Student: What is the target, and where is its site?

Tutor: It is a bacterial RelE/ParE family toxin from a type II toxin-antitoxin system. The site spans two helices and a strand near the N-terminus. Every structure and effect here comes from comparing computed models, not from measurement.

Student: Here is the target: MRIEWSDEAQLDLVDIQSWIEQSNPRAAETLRAAIASGVGRLSQAPHAFPQGRVVGTREYVVHPNYILIYSIDATVVTVLRLLHARRQYP

And the starting antibody Fv: VH: EVQLVESGGGLVQPGGSLRLSCAASGFTISNYYMHWVRQAPGKGLEWVASIDIDLGLISYADSVKGRFTISADTSKNTAYLQMNSLRAEDTAVYYCARGLDSSSYSGKAMAYWGQGTLVTVSS VL: DIQMTQSPSSLSASVGDRVTITCRASQSIRSYLAWYQQKPGKAPKLLIYSASSLQSGVPSRFSGSRSGTDFTLTISSLQPEDFATYYCQQGFRLPLTFGQGTKVEIK

This is the structural model for those sequences.
């Protein structure tokens, strides 16, 4: 299935990556790889992960500290948020 | 050595189509943001489109949405810009550019640029 | 959209002068600002990224700074090869946007 990113999810990615990269560039690269791998799994098996806390969403722990929040529509998977696992949500 | 070589520019009538190519060497394009930026004669720089292949991130300027398609072929290490329904205001030198690092946070700063390819849309 | 407003539009200066170009964002872009140099007939060249970080191979006479949404490119001692047009670009939010450019002429 095709992957799209919401505006908010794009900002989440920038915020997280830029924060980590300032102090630990290797950890930022590792996280990016984990997210890319996770997006690949969502494209192939979008229903494989648990239904989320918000109706109509699903949650994928892409990294021990980070969760992708996404939704599925007919032909597209939308990444809605990328959040730190300990962050209050919704 | 990082190199980007654009090709596919030329003269085309309004409503026509062109496909631009950006052949990359010295790096793997799936690891970086790839951008298209254009510059009309005597004018400033205008961002057109960006792609991050591995993250599935694709974005377009409003002026080209629905008419242009950015894509990439990782087996050829080449990015593309398919331009349809061309208009006179699309006349510009089109640059291909690569982000600074892997696409973690600063990939939207454009560290490496090709030489540009001229697209002229005229009747 | 985030507008980037450069000033001045052009300036003339002598070799050895300190030159300052400013760029203002219409809303916060944090430090996601880049500066480019472009000479006639050439592609842009990245000078500064992340507001103040000097790109590899760029002479140390170039520097960048941030104060809120105001960003400054400084050339500490202008050289003949610095004749060019300079652009700022925000990389914080889509669409990515450039300033209109500042042409620097050497007297």
């Amino acid at each position: 299935m095709r992957i799209e990113w919401s505006d908010e999810a794009q900002l989440d990615l920038v915020d997280i990556q830029s924060w980590i990269e300032q102090s630990n560039p290797r950890a930022a690269e590792t996280l990016r790889a984990a997210i890319a791998s996770g997006v690949g799994r969502l494209s192939q098996a979008p229903h494989a992960f648990p239904q989320g806390r918000v109706v109509g969403t699903r949650e994928y722990v892409v990294h021990p500290n980070y969760i992708l929040i996404y939704s599925i529509d007919a032909t597209v998977v939308t990444v809605l948020r990328l959040l730190h696992a300990r962050r209050q949500y919704p | 050595e990082v190199q980007l070589v654009e090709s596919g520019g030329g003269l085309v009538q309004p409503g026509g189509s062109l496909r631009l190519s950006c052949a990359a060497s010295g790096f793997t394009i799936s690891n970086y943001y790839m951008h298209w930026v254009r510059q009309a004669p005597g004018k400033g720089l205008e961002w057109v489109a960006s792609i991050d292949i591995d993250l599935g991130l694709i974005s377009y300027a409003d002026s080209v949405k629905g008419r242009f398609t950015i894509s990439a072929d990782t087996s050829k290490n080449t990015a593309y810009l398919q331009m349809n329904s061309l208009r006179a205001e699309d006349t510009a030198v089109y640059y291909c550019a690569r982000g600074l690092d892997s696409s973690s946070y600063s990939g939207k700063a454009m560290a490496y640029w090709g030489q540009g390819t001229l697209v002229t849309v005229s009747s | 959209d985030i507008q980037m407003t450069q000033s001045p539009s052009s300036l003339s200066a002598s070799v050895g002068d300190r030159v300052t170009i400013t760029c203002r964002a219409s809303q916060s872009i944090r430090s996601y600002l880049a500066w480019y140099q472009q000479k006639p007939g050439k592609a842009p060249k990245l000078l500064i990224y992340s507001a103040s970080s000097l790109q590899s191979g760029v002479p140390s006479r170039f520097s960048g700074s941030r104060s809120g949404t105001d960003f400054t490119l400084t050339i500490s001692s202008l050289q003949p090869e610095d004749f060019a047009t300079y652009y700022c670009q925000q990389g914080f939010r889509l669409p990515l946007t450039f300033g209109q450019g500042t042409k620097v002429e050497i007297k």

How are residues identified?

Tutor: Numbering is sequential along each chain. Antibody residues are marked heavy-chain or light-chain; unmarked ones are the target's.

Student: What do heavy-chain Leu57→Thr and Ser104→Gly do?

Tutor: The CDR-H2 leucine rests against Trp5 and Gln10, while the CDR-H3 serine grazes Glu21. The modelled interaction gets much weaker, with no reliable pose. Threonine may be too short and polar to cover Trp5, though glycine could also loosen its loop.

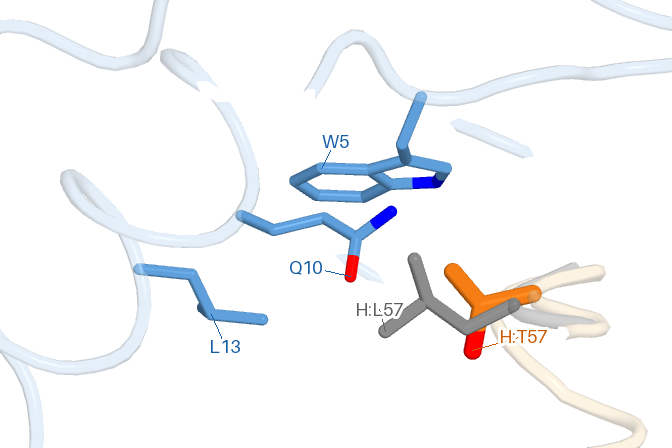
Heavy-chain Leu57→Thr overlaid on the starting pose near Trp5 and Gln10, with the old side chain gray, the new orange and target residues blue. These views use one predicted model apiece and draw its polar contacts as dashes; only those that persist from model to model count as bonds in the text.

Student: And heavy-chain Asp54→His with Ser102→Tyr?

Tutor: The aspartate forms a salt bridge with Arg32, and the serine brushes Glu29. Predicted affinity hardly changes, so the starting design remains the current lead. Histidine meets Ala36, while tyrosine lies against Glu29 and hydrogen-bonds to Arg32 and the Ala33 backbone, perhaps offsetting the lost bridge.

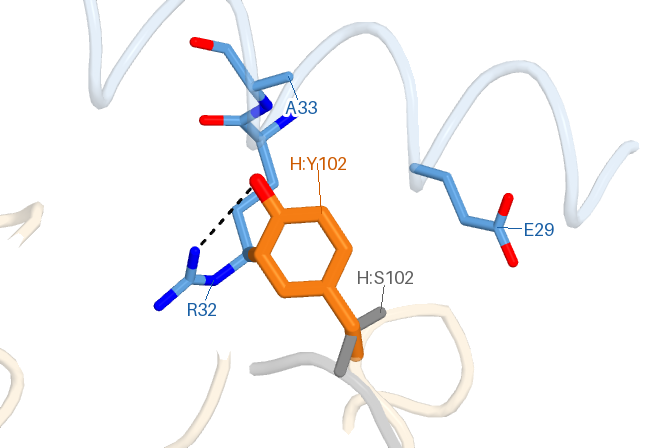
Heavy-chain Ser102→Tyr with Glu29, Arg32 and Ala33.

Student: What about heavy-chain Leu57→Lys and Tyr105→Asn?

Tutor: The leucine covers Trp5 and Gln10; the tyrosine leans on Gln17. This design is predicted to bind far more weakly and has no dependable pose. Both mutations swap broad packing surfaces for polar groups, so either could be responsible.

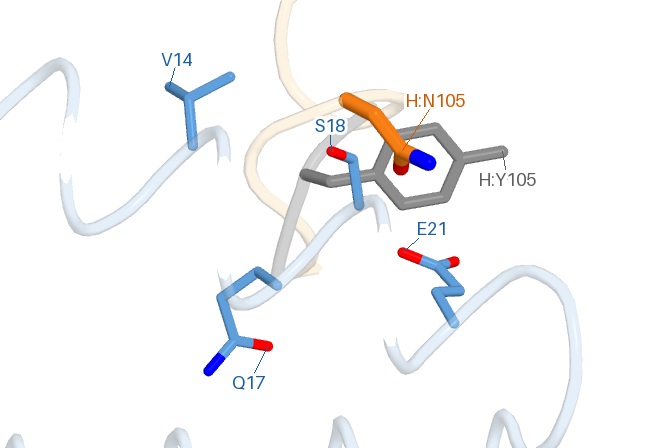
Heavy-chain Tyr105→Asn overlaid on the starting pose near Gln17.

Student: Heavy-chain Asn31→Gln with Leu55→Phe?

Tutor: The CDR-H1 asparagine has no steady partner. The leucine contacts Ile35 and Ala36, and its backbone hydrogen-bonds to Trp5. Predicted affinity decreases sharply, and the placement becomes uncertain. I suspect the rigid ring fits poorly against the helix.

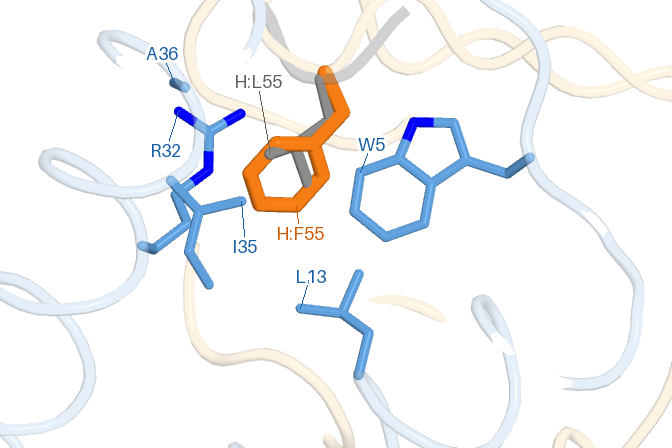
Heavy-chain Leu55→Phe overlaid on the starting pose near Trp5, Ile35 and Ala36.

Student: How do heavy-chain Gly56→Trp and light-chain Phe92→Leu fare?

Tutor: The glycine skims Ile3 and Trp5, and the CDR-L3 phenylalanine sits against Val14. The modelled interaction gets stronger, making this the current lead. Tryptophan spreads over Ile3, Val39 and Ser43, and leucine meets Leu11. Heavy-chain Ser102 and Ser103 gain hydrogen bonds to Arg32 and Glu21, respectively. Burying more nonpolar surface probably helps, but the two mutations cannot be separated.

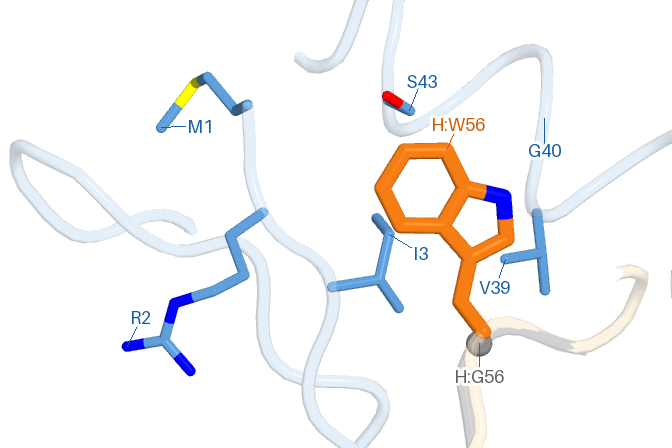
Heavy-chain Gly56→Trp with Ile3, Val39 and Ser43.

Student: From that lead, what about heavy-chain Asp54→Ala and Leu55→Asp?

Tutor: These residues supply a salt bridge to Arg32 and packing against Ile35 and Ala36. The pair is predicted to impair binding severely, leaving no credible pose. Moving the charge one position along likely puts it against a nonpolar surface, where shedding water is costly.

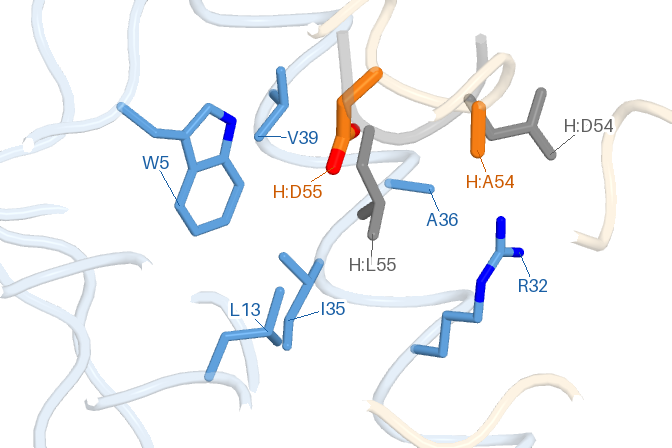
Heavy-chain Asp54→Ala and Leu55→Asp overlaid on the lead's pose near Arg32, Ile35 and Ala36.

Student: And heavy-chain Asp52→Glu with Lys108→Glu?

Tutor: This aspartate also pairs with Arg32; the lysine has no lasting target contact. Predicted affinity decreases steeply, and no pose is trustworthy. The longer acid may not fit, or the charge reversal may disturb CDR-H3.

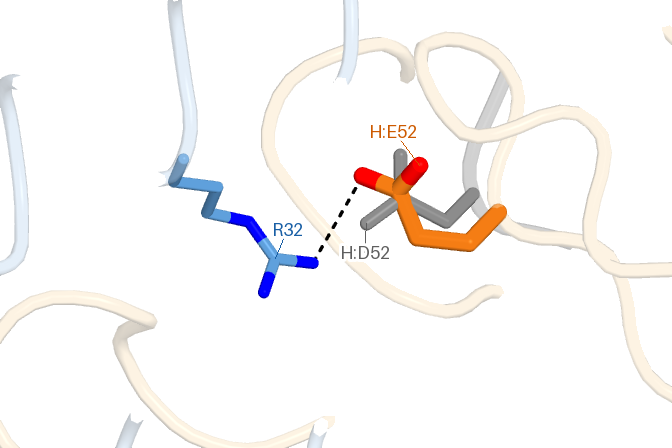
Heavy-chain Asp52→Glu with Arg32.

Student: What happens with heavy-chain Leu57→Asp and Tyr105→Phe?

Tutor: The leucine still covers Trp5 and Gln10, while the tyrosine now meets Leu13 and Val14. The modelled interaction gets far weaker, without a settled pose. Phenylalanine removes only a hydroxyl, so a charge against Trp5 seems the likelier cause.

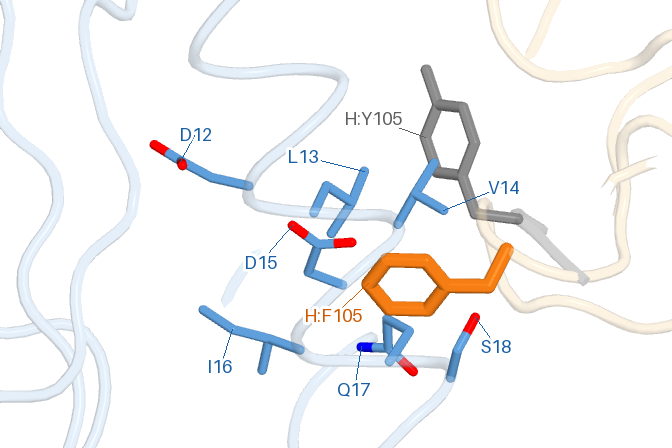
Heavy-chain Tyr105→Phe overlaid on the lead's pose near Leu13 and Val14.

Student: Heavy-chain Ser30→Tyr and Ser106→Asp?

Tutor: The first serine makes a backbone hydrogen bond with Arg32, and the second hydrogen-bonds to Glu21. The design is predicted to bind more weakly. Neither replacement holds a contact, and heavy-chain Ser103 also releases Glu21. Repulsion between the new aspartate and Glu21 may contribute.

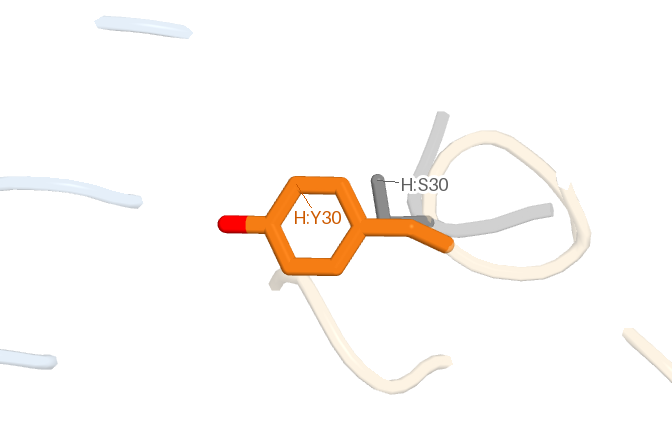
Heavy-chain Ser30→Tyr, with no target residue near enough to draw.

Student: What of heavy-chain Asn31→Leu with light-chain Leu94→Ile?

Tutor: The old residues only graze Arg32 and Gln10, respectively. Predicted affinity stays about level, and the lead stands. Both replacements remain peripheral, which may explain the tolerance, although heavy-chain Tyr105 leaves Leu13.

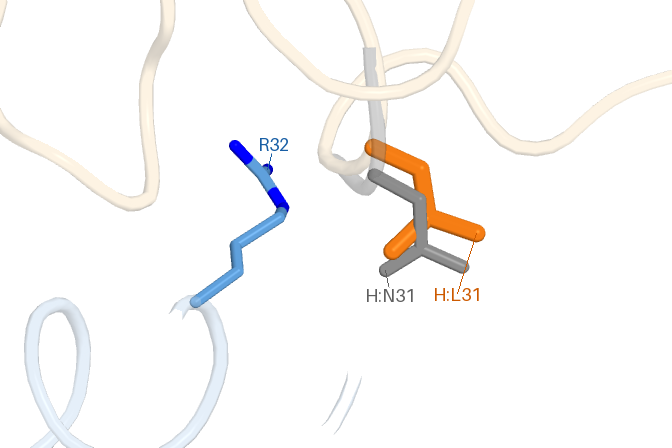
Heavy-chain Asn31→Leu with Arg32.

Student: And heavy-chain Asn31→Leu with light-chain Tyr32→Met?

Tutor: The asparagine brushes Arg32; the CDR-L1 tyrosine contacts Val14 and hydrogen-bonds to Ser18. Predicted affinity increases, and both mutations enter the current lead. Methionine keeps Val14 without the hydrogen bond, while heavy-chain Ser104 settles against Leu13 and Val14. Since the leucine made no evident difference in the previous pairing, methionine is the likelier contributor, perhaps because its flexibility lets CDR-H3 repack.

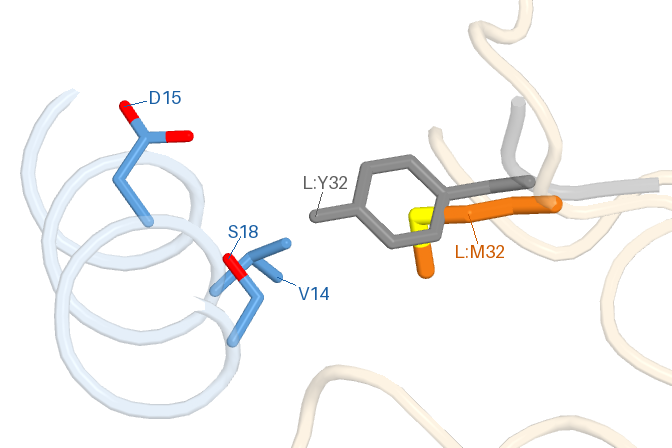
Light-chain Tyr32→Met with Val14, Asp15 and Ser18.

Student: What do heavy-chain Asp52→Ser and Ser102→Thr do?

Tutor: Both old residues engage Arg32, through a salt bridge and a backbone hydrogen bond, respectively. The pair is predicted to improve binding and becomes the current lead. The new serine scarcely reaches Arg32, but threonine keeps the hydrogen bond and adds packing, plausibly through its methyl group. Heavy-chain Leu31 gains a backbone hydrogen bond with Arg32, and heavy-chain Trp56 reaches Gly40. With heavy-chain Asp54 still there, a second acid may be unnecessary.

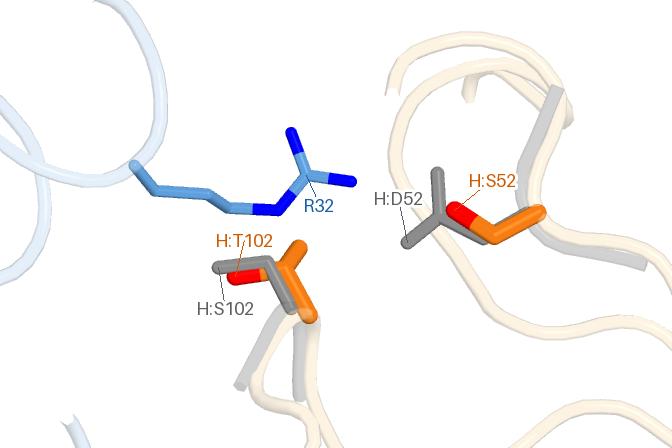
Heavy-chain Asp52→Ser and Ser102→Thr with Arg32.

Student: How about heavy-chain Ser30→Arg and Ser52→Asp?

Tutor: Both serines lie at the fringe of Arg32. The modelled interaction gets weaker. Arginine adds little, and although aspartate restores its salt bridge, heavy-chain Thr102 stops packing against Arg32 and heavy-chain Trp56 leaves Gly40. The bridge may come at the expense of fit.

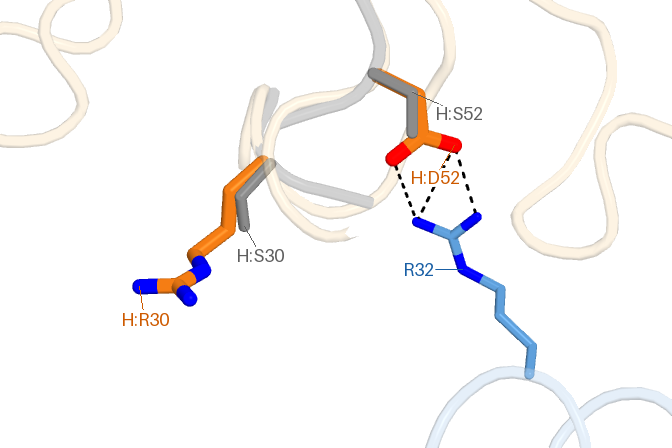
Heavy-chain Ser30→Arg and Ser52→Asp with Arg32.

Student: Heavy-chain Ser52→Asp with Ser104→Tyr?

Tutor: The first serine grazes Arg32; the second nestles against Leu13 and Val14 and hydrogen-bonds to Gln17 through backbone and side chain. Predicted affinity decreases greatly. Aspartate bridges to Arg32, and tyrosine touches Leu13, Gln17 and Arg32, but the Gln17 hydrogen bonds vanish. Heavy-chain Leu57 also loses Gln10, suggesting that the ring shifts the interface.

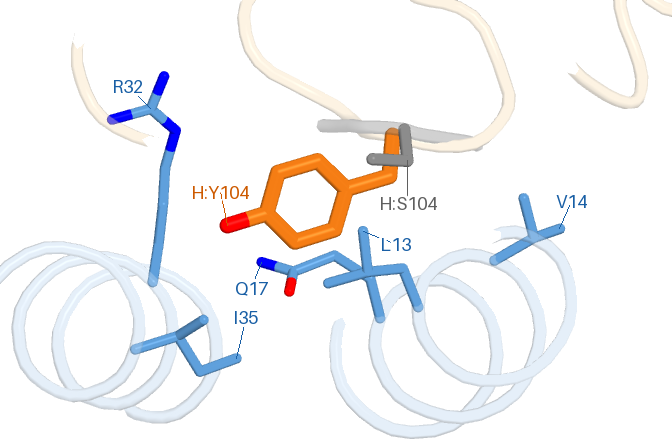
Heavy-chain Ser104→Tyr with Leu13, Val14, Gln17 and Arg32.

Student: And heavy-chain Ser30→Arg with Ser104→Tyr?

Tutor: Again, one serine skims Arg32 and the other holds Leu13, Val14 and Gln17. This combination is predicted to impair binding, though less severely. Arginine finds no steady partner, and tyrosine again forfeits the Gln17 hydrogen bonds. That recurring loss suggests a space better suited to a small polar residue.

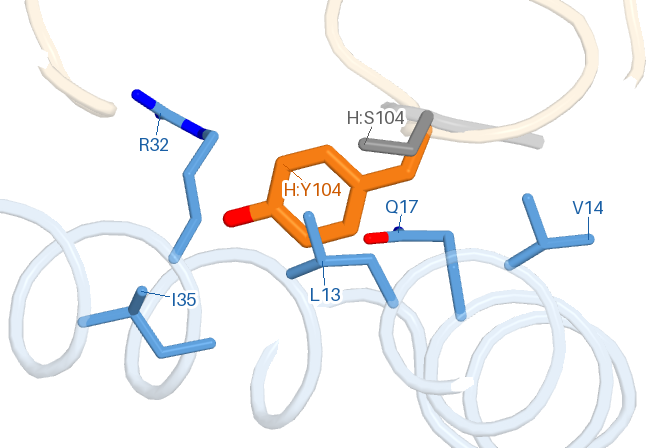
Heavy-chain Ser104→Tyr with Leu13, Gln17, Arg32 and Ile35.

Student: What about heavy-chain Ser52→Asp and Tyr105→His?

Tutor: The serine is marginal to Arg32, and the tyrosine now rests on Ser18. The design is predicted to bind more weakly. Aspartate forms no stable contact this time, and histidine only brushes Ser18 and Glu21. Neighboring heavy-chain Ser103 and Ser104 lose packing, so CDR-H3 may sit less snugly.

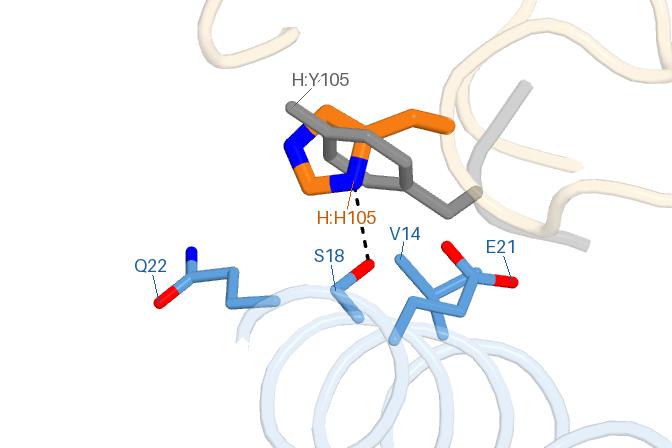
Heavy-chain Tyr105→His with Ser18 and Glu21.

Student: And heavy-chain Asp54→Asn with Tyr105→Trp?

Tutor: The aspartate pairs with Arg32, and the tyrosine lies against Ser18. The modelled interaction gets much weaker. Neutral asparagine contacts Ala36 instead, while tryptophan hardly reaches Val14. Unlike the earlier histidine design, this one gains no new bond to Arg32, which may explain the difference, though the larger ring could matter too.

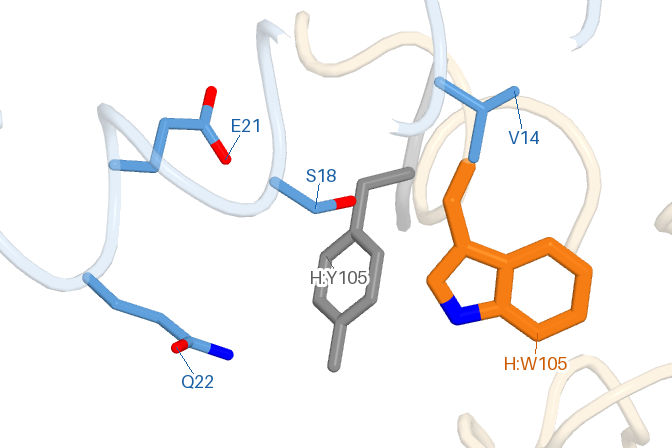
Heavy-chain Tyr105→Trp with Val14, Ser18 and Glu21.

Student: Which design comes out best overall?

Tutor: The current lead, with heavy-chain Asn31→Leu, Asp52→Ser, Gly56→Trp and Ser102→Thr, plus light-chain Tyr32→Met and Phe92→Leu. It is predicted to bind far more tightly than the starting antibody, with a confidently modelled interface.

Its sequence is: VH: EVQLVESGGGLVQPGGSLRLSCAASGFTISLYYMHWVRQAPGKGLEWVASISIDLWLISYADSVKGRFTISADTSKNTAYLQMNSLRAEDTAVYYCARGLDTSSYSGKAMAYWGQGTLVTVSS VL: DIQMTQSPSSLSASVGDRVTITCRASQSIRSMLAWYQQKPGKAPKLLIYSASSLQSGVPSRFSGSRSGTDFTLTISSLQPEDFATYYCQQGLRLPLTFGQGTKVEIK

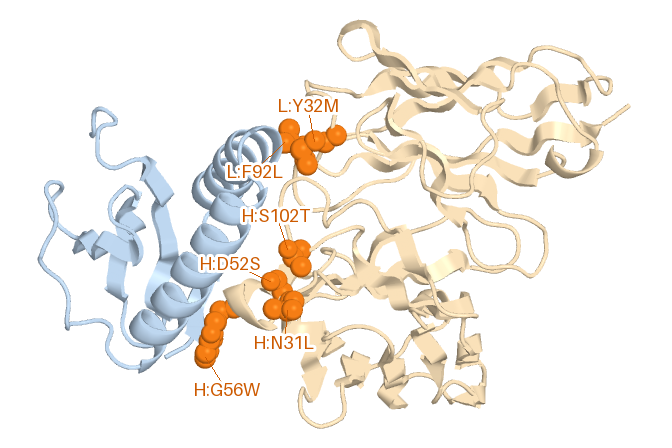
The final complex, with the target pale blue, the antibody pale orange and mutated side chains as orange spheres.

Student: So what does this target want from a binder?

Tutor: Mutations came in pairs, so individual preferences are inferences. The predictions favor a hydrophobic CDR-H2: heavy-chain Leu55 against Ala36 with a backbone bond to Trp5, heavy-chain Trp56 over Ile3 and Val39, and heavy-chain Leu57 against Trp5 and Gln10. Around Arg32, they favor one acid, heavy-chain Asp54, supported by heavy-chain Thr102 and a small heavy-chain Ser52.

On the other helix, they favor small, polar heavy-chain Ser104 at Gln17, heavy-chain Tyr105 at Ser18, and aliphatic light-chain Met32 and Leu92 at Val14 and Leu11. Light-chain Arg30 complements Asp15.

They argue against polar or charged replacements for the CDR-H2 leucines, rings at heavy-chain positions 55 and 104, adding an acid beside Glu21, and recovering a salt bridge at the cost of surrounding packing.